# Fitting an antibody to a phage head closure protein

A phenylalanine stands between the end of a helix and an aspartate-rich stretch of loop on the target, a phage head closure protein from Clostridium sp. It places a hydrophobic ring next to negative charge at the site facing our binder, an antibody Fv. All structures here are predicted, and the verdicts on binding are computed from their interfaces, not measured.

Target sequence: MSISSSIINVGELKQLLELQRMEVTTDSSGFMEEELVTFAKCRCKVEFDDRLMREVFKDDGIDTTIVRIFTIRYVPNVTIKDRILFKGNVYEIYGFNNINEENRFLKIWARAIEQ

Starting antibody: VH: QVQLQQSGADLVRPGASVKLSCTASGFPDTNKSIHWVKQRPEQGLEWIGRINPVTGSTKYAPKFQDKATLTADTSSNTAYLQLSSLTSEDTAVYYCGRATYLDSWGQGTTLTVSS VL: DIVMTQSQKLMSTSVGDRVSITCKASQIVYIFVAWYQQKPGQSPKPLIYLASVRHTGVPDRFTGSGSGTDFTLTINNVQSDDLADYFCLQFRSPPHTFGAGTKLELK

A model of the two together, with the target as the first chain:
Amino acid sequence: MSISSSIINVGELKQLLELQRMEVTTDSSGFMEEELVTFAKCRCKVEFDDRLMREVFKDDGIDTTIVRIFTIRYVPNVTIKDRILFKGNVYEIYGFNNINEENRFLKIWARAIEQ
Amino acid sequence: QVQLQQSGADLVRPGASVKLSCTASGFPDTNKSIHWVKQRPEQGLEWIGRINPVTGSTKYAPKFQDKATLTADTSSNTAYLQLSSLTSEDTAVYYCGRATYLDSWGQGTTLTVSS
Amino acid sequence: DIVMTQSQKLMSTSVGDRVSITCKASQIVYIFVAWYQQKPGQSPKPLIYLASVRHTGVPDRFTGSGSGTDFTLTINNVQSDDLADYFCLQFRSPPHTFGAGTKLELK
């Protein structure tokens, strides 16, 4: 088995998340406003508590009890600045992996930033 | 975007000590570790250690355990690298970096140890 | 200590080419690898972290791949501005360790 490979069972993508991006708009008075706008809705697999991530990032203040790993079908142009909305909580993205660079699946590491 | 501003170049004598600084500005997340890296042309980049500025927790590379002391002052968002018993081998450029994967680097401080 | 080996010390290329720079870890580091670009007289610039995630502002012609011990930074459609030193970092375990670097230059 290649250690760079993983197999994703699409049937495990059962829950729903939204990918959101900060967009700048101008109100009627000319003030610039920022708001999160959904640009994709994705079925996902959700994993809790990756021990390796906790060990590596422990000194960066990550609360490992709220860390999630989301697996979705590939979405282009996702960046670290994007957010995940999942079950009413907004998540900050710490990283993601285009599995095998095949543009089929993304695995996303994220932490909730609001209740 | 976090910006790291390091103290200016320094020329010191062998046997002395020096304290280099790294001040975070912009949108700092004070719960991120600050790492220090030494660069010499023929020896490349060497990780010295890191400090969590909130908890004070430190970790050093064994090579630097008796050479370097890391401290931080959260009220000023400043991390410090103190180098003791300086020799010509300590002549280098020293960088600070933010977070475990060094997502921001300071501009570097050139230290010259000369008689 | 985990040794990060970049076997290609110097690579010559032409504008428009595809270049692959490799980095091999002496022990499993999973996906905990980052890539940096450094030009003379400048501090390193982050390109990739977690093996494959582009840092903000990095052009999509830079891609990272690999996991475990074998990692690759690929530069598609090389531009003259891409001529620099490139090095990897493992951050799986302290002491964190860097590769010795690969210099990319024009033919």

HC and LC mark the antibody's heavy and light chains, each numbered sequentially. At the start, target Phe57 is surrounded by HC Thr100 and Tyr101 and LC Phe32, Leu50 and Phe91. The HC also makes polar contacts with target Asp59 and Asp60. Each design is built from, and compared with, the best so far, called the incumbent.

## Around target Phe57

Design 1 changes HC Lys32 to Glu, HC Ser33 to Glu, LC Tyr30 to Met and LC Val53 to Phe. Predicted binding is weaker. No reliable pose emerges, but the original HC residues both touch target Asp60, so glutamates there plausibly repel the acidic loop.

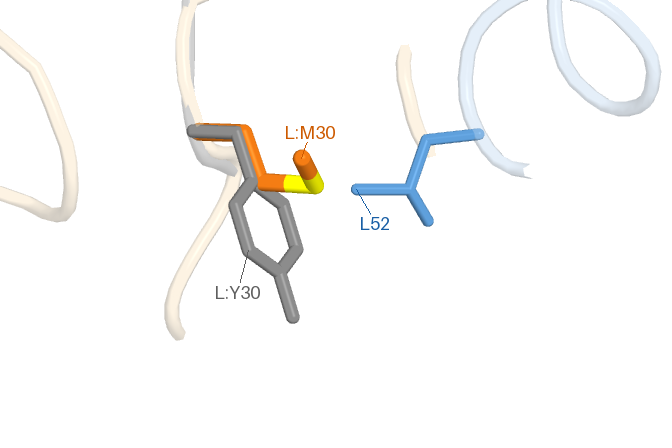
LC Tyr30 to Met is overlaid on the incumbent's pose near target Leu52, with the old side chain gray, the new orange and the target blue. These views use one predicted model apiece and draw its polar contacts as dashes; the discussion ignores those that don't recur across predictions.

Design 2 combines HC Asp29 to Leu, HC Asn31 to Glu, HC Tyr101 to Thr and LC Tyr30 to Glu. Predicted binding is essentially unchanged, so the incumbent stays. HC Thr101 still meets target Phe57, and HC Glu31 forms a backbone hydrogen bond with target Gly61. However, LC Glu30 only grazes target Leu52, where tyrosine packed, and HC Asn52 loses its bond to the target Asp59 backbone.

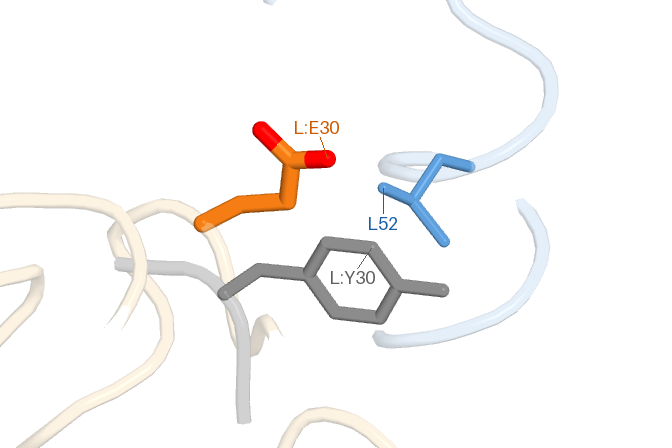
LC Tyr30 to Glu is shown beside target Leu52.

In design 3, HC Ala99 to Ser, LC Tyr49 to Arg, LC Leu50 to Arg and LC Phe91 to Leu are together predicted to weaken binding. The pose is uncertain. Both LC Leu50 and Phe91 lie against target Phe57 in the incumbent, so adding charge and removing a ring may spoil its hydrophobic surroundings.

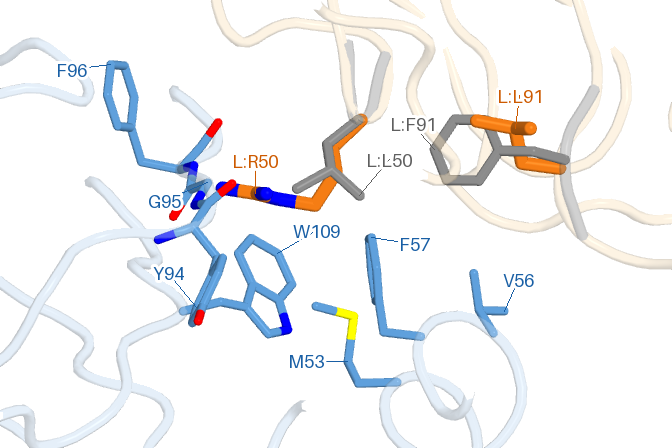
LC Leu50 to Arg and Phe91 to Leu are overlaid on the incumbent's pose near target Val56, Phe57 and Tyr94.

Design 4, with HC Lys32 to Asn, LC Thr56 to Glu and LC Arg92 to Trp, comes out behind in the prediction. It removes a lysine lying against target Asp60 and an arginine that brushes target Leu52 and Val56. Without a dependable pose, the cause remains open.

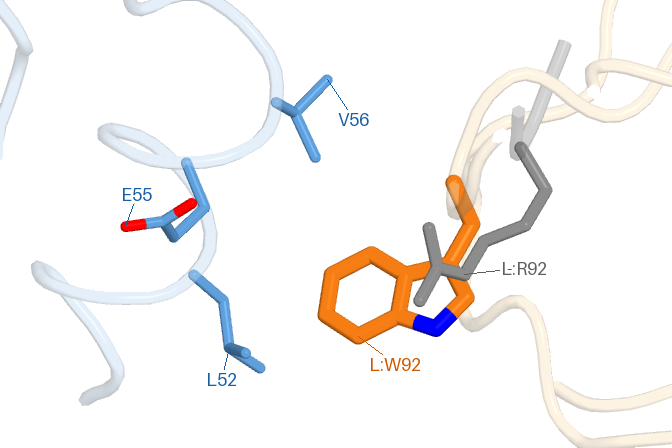
LC Arg92 to Trp appears with target Leu52, Glu55 and Val56.

## The light chain and the target strands

Design 5 changes HC Asn52 to Thr, LC Tyr30 to Glu and LC Leu50 to His. The modelled interface improves, and all three edits carry forward. The antibody shifts toward the strands: LC His50 leaves target Phe57 to lie against target Tyr94 and hydrogen-bond to its backbone, while LC Ser67 bonds to target Asn97. LC Glu30 trades target Leu52 for Trp109, despite the like charge of target Asp49 nearby. HC Thr52 preserves the bond to the target Asp59 backbone. The new strand contacts may outweigh the packing lost around target Phe57.

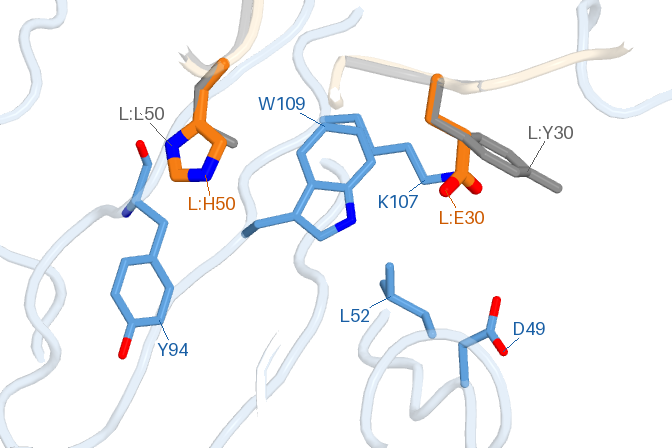
LC Tyr30 to Glu and Leu50 to His appear near target Asp49, Tyr94 and Trp109, with the old binder overlaid on the new pose.

With HC Asn31 to Glu, LC Ile31 to Phe and LC His50 to Leu, design 6 has much weaker predicted binding. It gives up the histidine bonded to target Tyr94 and enlarges a side chain nestled against target Gly95 and Trp109. Crowding is possible in this setting, but the pose is too uncertain to tell.

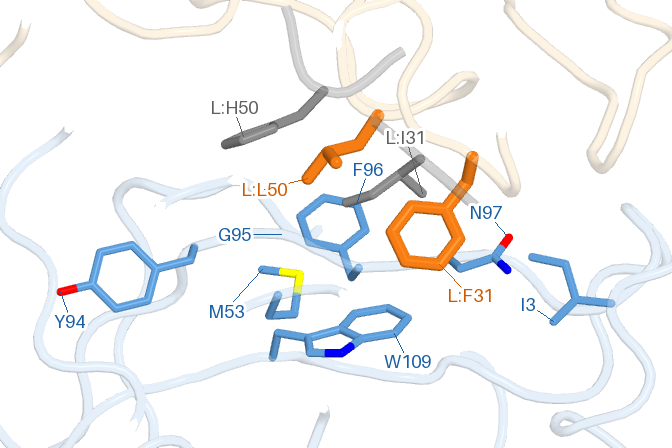
LC Ile31 to Phe and His50 to Leu are drawn with target Tyr94, Gly95 and Trp109.

Design 7 brings HC Thr52 to Asn, LC Ile31 to Tyr and LC His50 to Leu. The modelled interaction gets weaker. In a shifted pose, LC Tyr31 touches target Met53 and hydrogen-bonds to target Trp109, while HC Asn52 keeps the bond to target Asp59. Yet the bond to target Tyr94 disappears, and LC Glu30 and Phe32 leave target Trp109. An attractive new contact can come with losses among its neighbours.

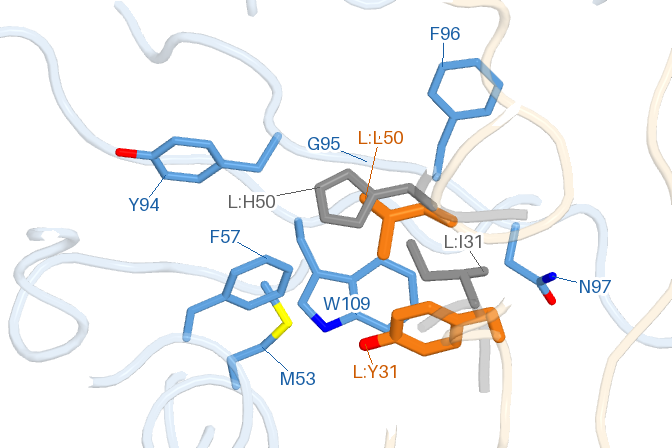
LC Ile31 to Tyr and His50 to Leu are shown near target Met53, Tyr94 and Trp109.

Design 8 makes the edits HC Arg50 to Tyr, LC Glu30 to Thr and LC Ser93 to Asn. The modelled interface deteriorates sharply, leaving no trustworthy pose. Losing the salt bridge from HC Arg50 to target Asp59 may contribute, but the edits also replace the LC residues that contact target Trp109 and hydrogen-bond to target Glu55.

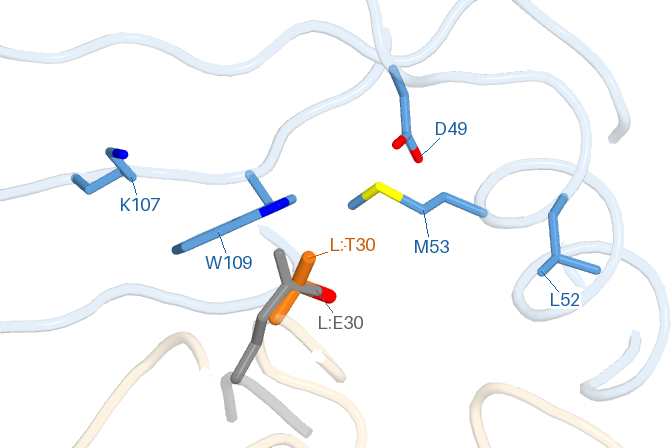
LC Glu30 to Thr appears among target Asp49, Lys107 and Trp109.

HC Ala99 to Phe, LC Tyr49 to Asn and LC Val53 to Pro give design 9, which comes out behind in the prediction. LC Pro53 retains the contact with target Ile80, while LC Asn49 loses a marginal one. HC Phe99 presses against target Asp60, which alanine hardly reached, perhaps screening the carboxylate from water without offering a hydrogen bond.

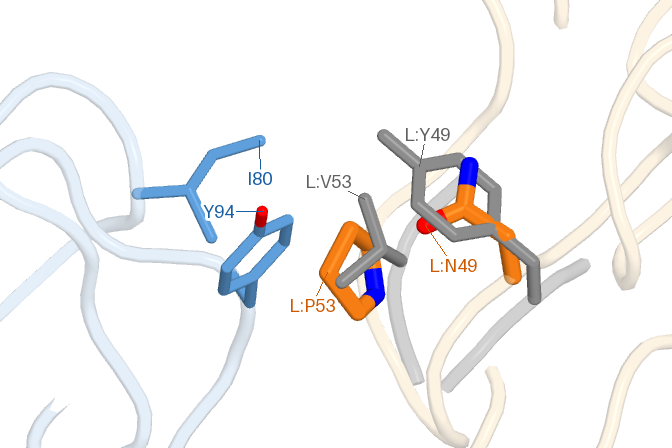
LC Val53 to Pro and Tyr49 to Asn are drawn beside target Ile80 and Tyr94.

Design 10 combines HC Thr52 to Asn, LC Ile31 to Phe, LC Phe32 to Val and LC His50 to Leu. Predicted binding is much stronger, and this becomes the incumbent. The pose shifts, and LC Phe31 settles among target Ile3, Ser4, Leu52, Asn97 and Trp109. LC Val32 keeps only target Val56 from its predecessor's broad footprint, LC Leu50 returns to target Phe57, and HC Asn52 holds the target Asp59 backbone.

Design 6 also has LC Phe31 and Leu50, but keeps LC Phe32. The smaller neighbour may therefore let the new ring seat itself, although the two designs differ in the HC as well.

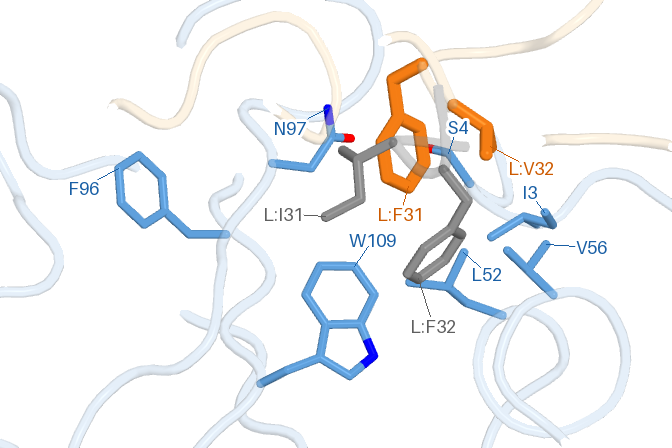
LC Ile31 to Phe and Phe32 to Val appear with target Ile3, Leu52, Val56 and Trp109.

Design 11 changes HC Ser33 to Ala, LC Glu30 to Asn and LC Phe31 to Tyr. These edits are predicted to weaken binding greatly. As the antibody moves, LC Tyr31 exchanges the pocket for target Met53, and LC Asn30 rests on target Leu52, without glutamate's hydrogen bonds to target Ser2 and Ile3. HC Ala33 also lacks serine's side-chain bond to target Asp60. One inference is that the pocket accommodates a hydroxyl poorly.

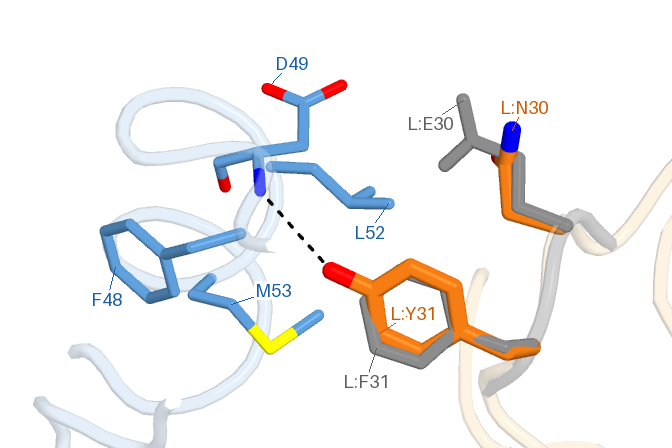
LC Phe31 to Tyr and Glu30 to Asn appear near target Leu52 and Met53, with the old binder overlaid on the new pose.

## The heavy chain and the acidic loop

In design 12, HC Asn31 to His, HC Lys32 to Asn and HC Arg50 to Asn leave predicted binding about level, and are not kept. Hydrogen bonds to the backbone of target Asp60 and Gly61 disappear, as does the arginine's salt bridge. HC Lys59 now pairs with target Asp59, however, suggesting that another positive residue can stand in.

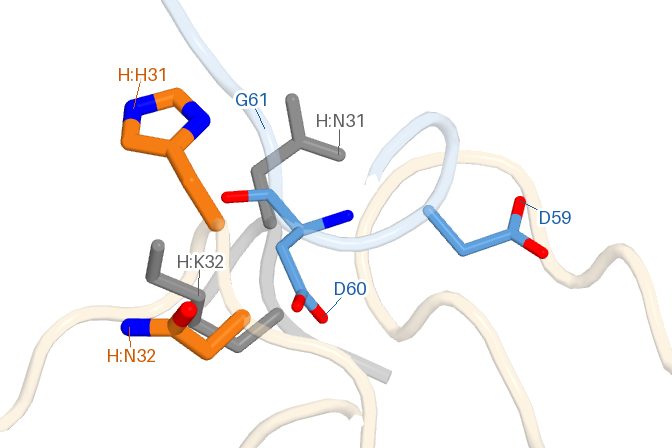
HC Asn31 to His and Lys32 to Asn are shown along target Asp59, Asp60 and Gly61.

Design 13 carries HC Asn31 to Glu, HC Ser33 to Ala and HC Tyr101 to Thr. It comes out ahead in the prediction and replaces the incumbent. HC Glu31 loses the backbone bond to target Gly61, and HC Ala33 releases target Asp60 but keeps its backbone bond to target Asp59. HC Thr101 still touches target Phe57. HC Asn52 now lies against target Asp59, bonding to its side chain instead of its backbone.

These contacts do not clearly explain the gain. Since HC Ala33 is tolerated here, the LC edits become the likelier cause of the decline in design 11.

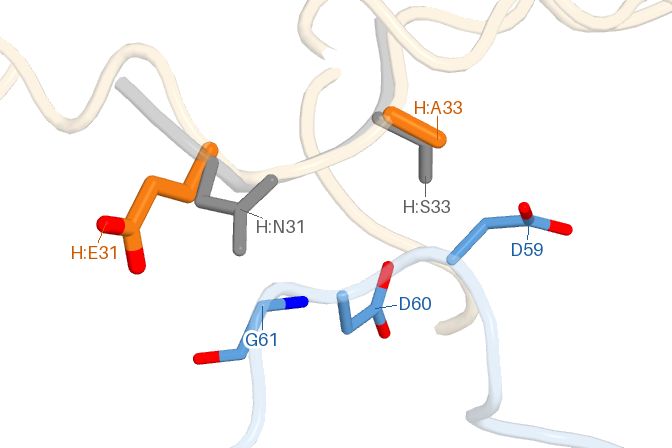
HC Ser33 to Ala and Asn31 to Glu are drawn with target Asp59, Asp60 and Gly61.

## The light chain beside the target helix

Design 14 changes HC Ser57 to Asp, LC Phe31 to Met and LC Val32 to Phe. The modelled interaction gets far weaker. HC position 57 stays clear of the target. In a shifted pose, LC Phe32 regains broad contact with the target helix, but LC Met31 keeps only target Asn97 and Trp109, and LC Glu30 loses its bonds to target Ser2 and Ile3. This supports a preference for the ring at LC position 31 over 32.

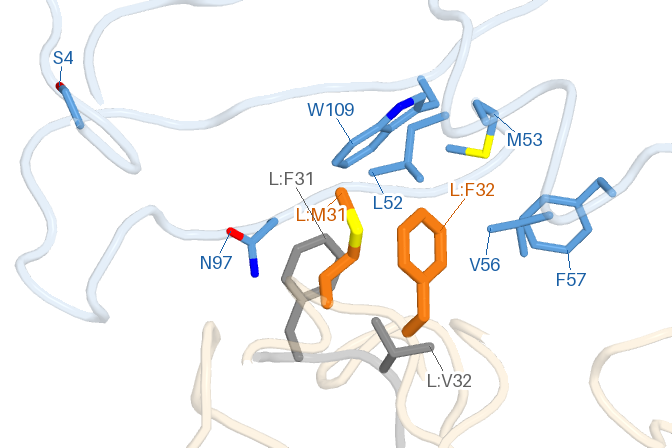
LC Phe31 to Met and Val32 to Phe appear among target Leu52, Val56, Asn97 and Trp109.

With LC Phe31 to Tyr, LC Ser52 to Trp, LC Phe91 to His and LC Arg92 to Pro in design 15, the modelled interface deteriorates severely. The antibody cannot be placed reliably. The edits alter the pocket ring, add polarity beside target Val56 and Phe57, and remove the salt bridge from LC Arg92 to target Glu55. Any of these could contribute.

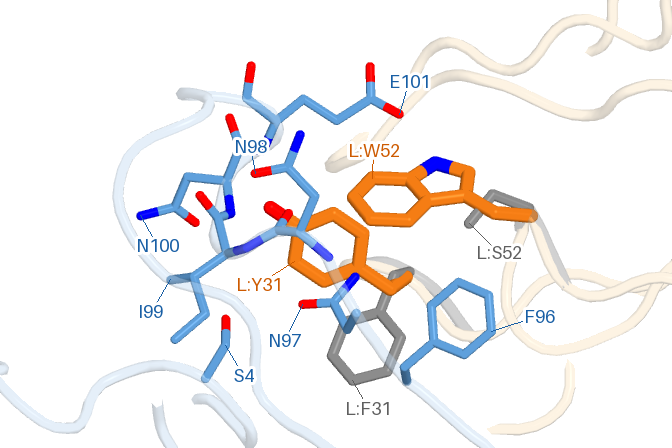
LC Phe31 to Tyr and Ser52 to Trp are overlaid on the incumbent's pose near target Ser4, Asn97 and Glu101.

Design 16 combines HC Val54 to Lys, HC Asp103 to Glu and LC Phe91 to Tyr. Predicted binding hardly changes, and the incumbent stays. Neither HC position engages the target, and LC Tyr91 covers target Val56 and Phe57 as phenylalanine does. LC Glu30 gains a salt bridge to target Arg51, while HC Lys32 loses its bond to the target Asp60 backbone.

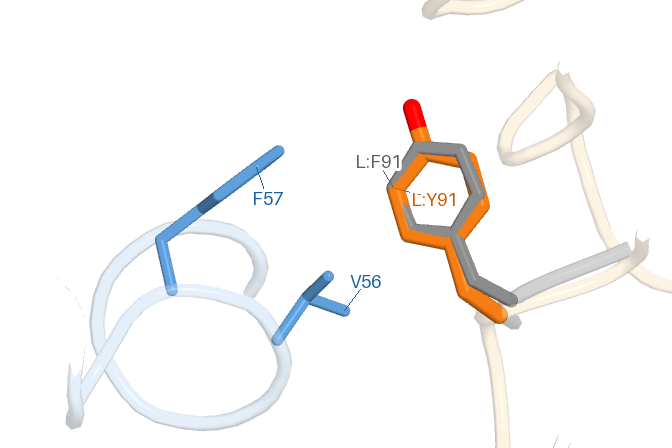
LC Phe91 to Tyr is shown beside target Val56 and Phe57.

## The whole interface

Design 13 is the best overall, with much stronger predicted binding than the start. It retains HC Asn31 to Glu, Ser33 to Ala and Tyr101 to Thr, together with LC Tyr30 to Glu, Ile31 to Phe and Phe32 to Val.

Final antibody: VH: QVQLQQSGADLVRPGASVKLSCTASGFPDTEKAIHWVKQRPEQGLEWIGRINPVTGSTKYAPKFQDKATLTADTSSNTAYLQLSSLTSEDTAVYYCGRATTLDSWGQGTTLTVSS VL: DIVMTQSQKLMSTSVGDRVSITCKASQIVEFVVAWYQQKPGQSPKPLIYLASVRHTGVPDRFTGSGSGTDFTLTINNVQSDDLADYFCLQFRSPPHTFGAGTKLELK

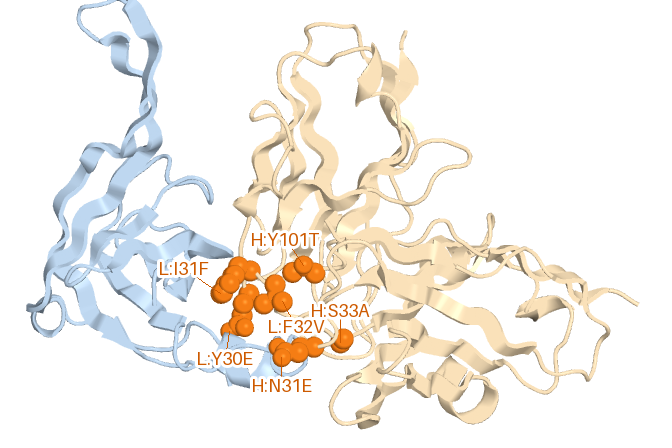
The final complex shows the target in pale blue and the binder in pale orange, with side chains that differ from the start as orange spheres.

The predictions favor phenylalanine at LC position 31, between target Ile3, Leu52 and Trp109, flanked by a small hydrophobic residue at LC 32 and a glutamate at LC 30 that hydrogen-bonds near the target's amino terminus. Because edits always arrive in groups, the evidence supports this combination more than any single member.

Around target Phe57, they favor leucine at LC 50, phenylalanine or tyrosine at LC 91, and threonine at HC 100, while HC 101 needs no ring. The target's acidic residues are met by polar partners: HC Asn52 and a positive side chain such as HC Arg50 for Asp59, HC Lys32 and Thr100 for Asp60, and LC Arg92 for Glu55.

The same predictions argue against glutamates at HC 32 and 33, bulk at HC 99, arginine at LC 50, tyrosine or methionine at LC 31, and adjacent rings at LC 31 and 32.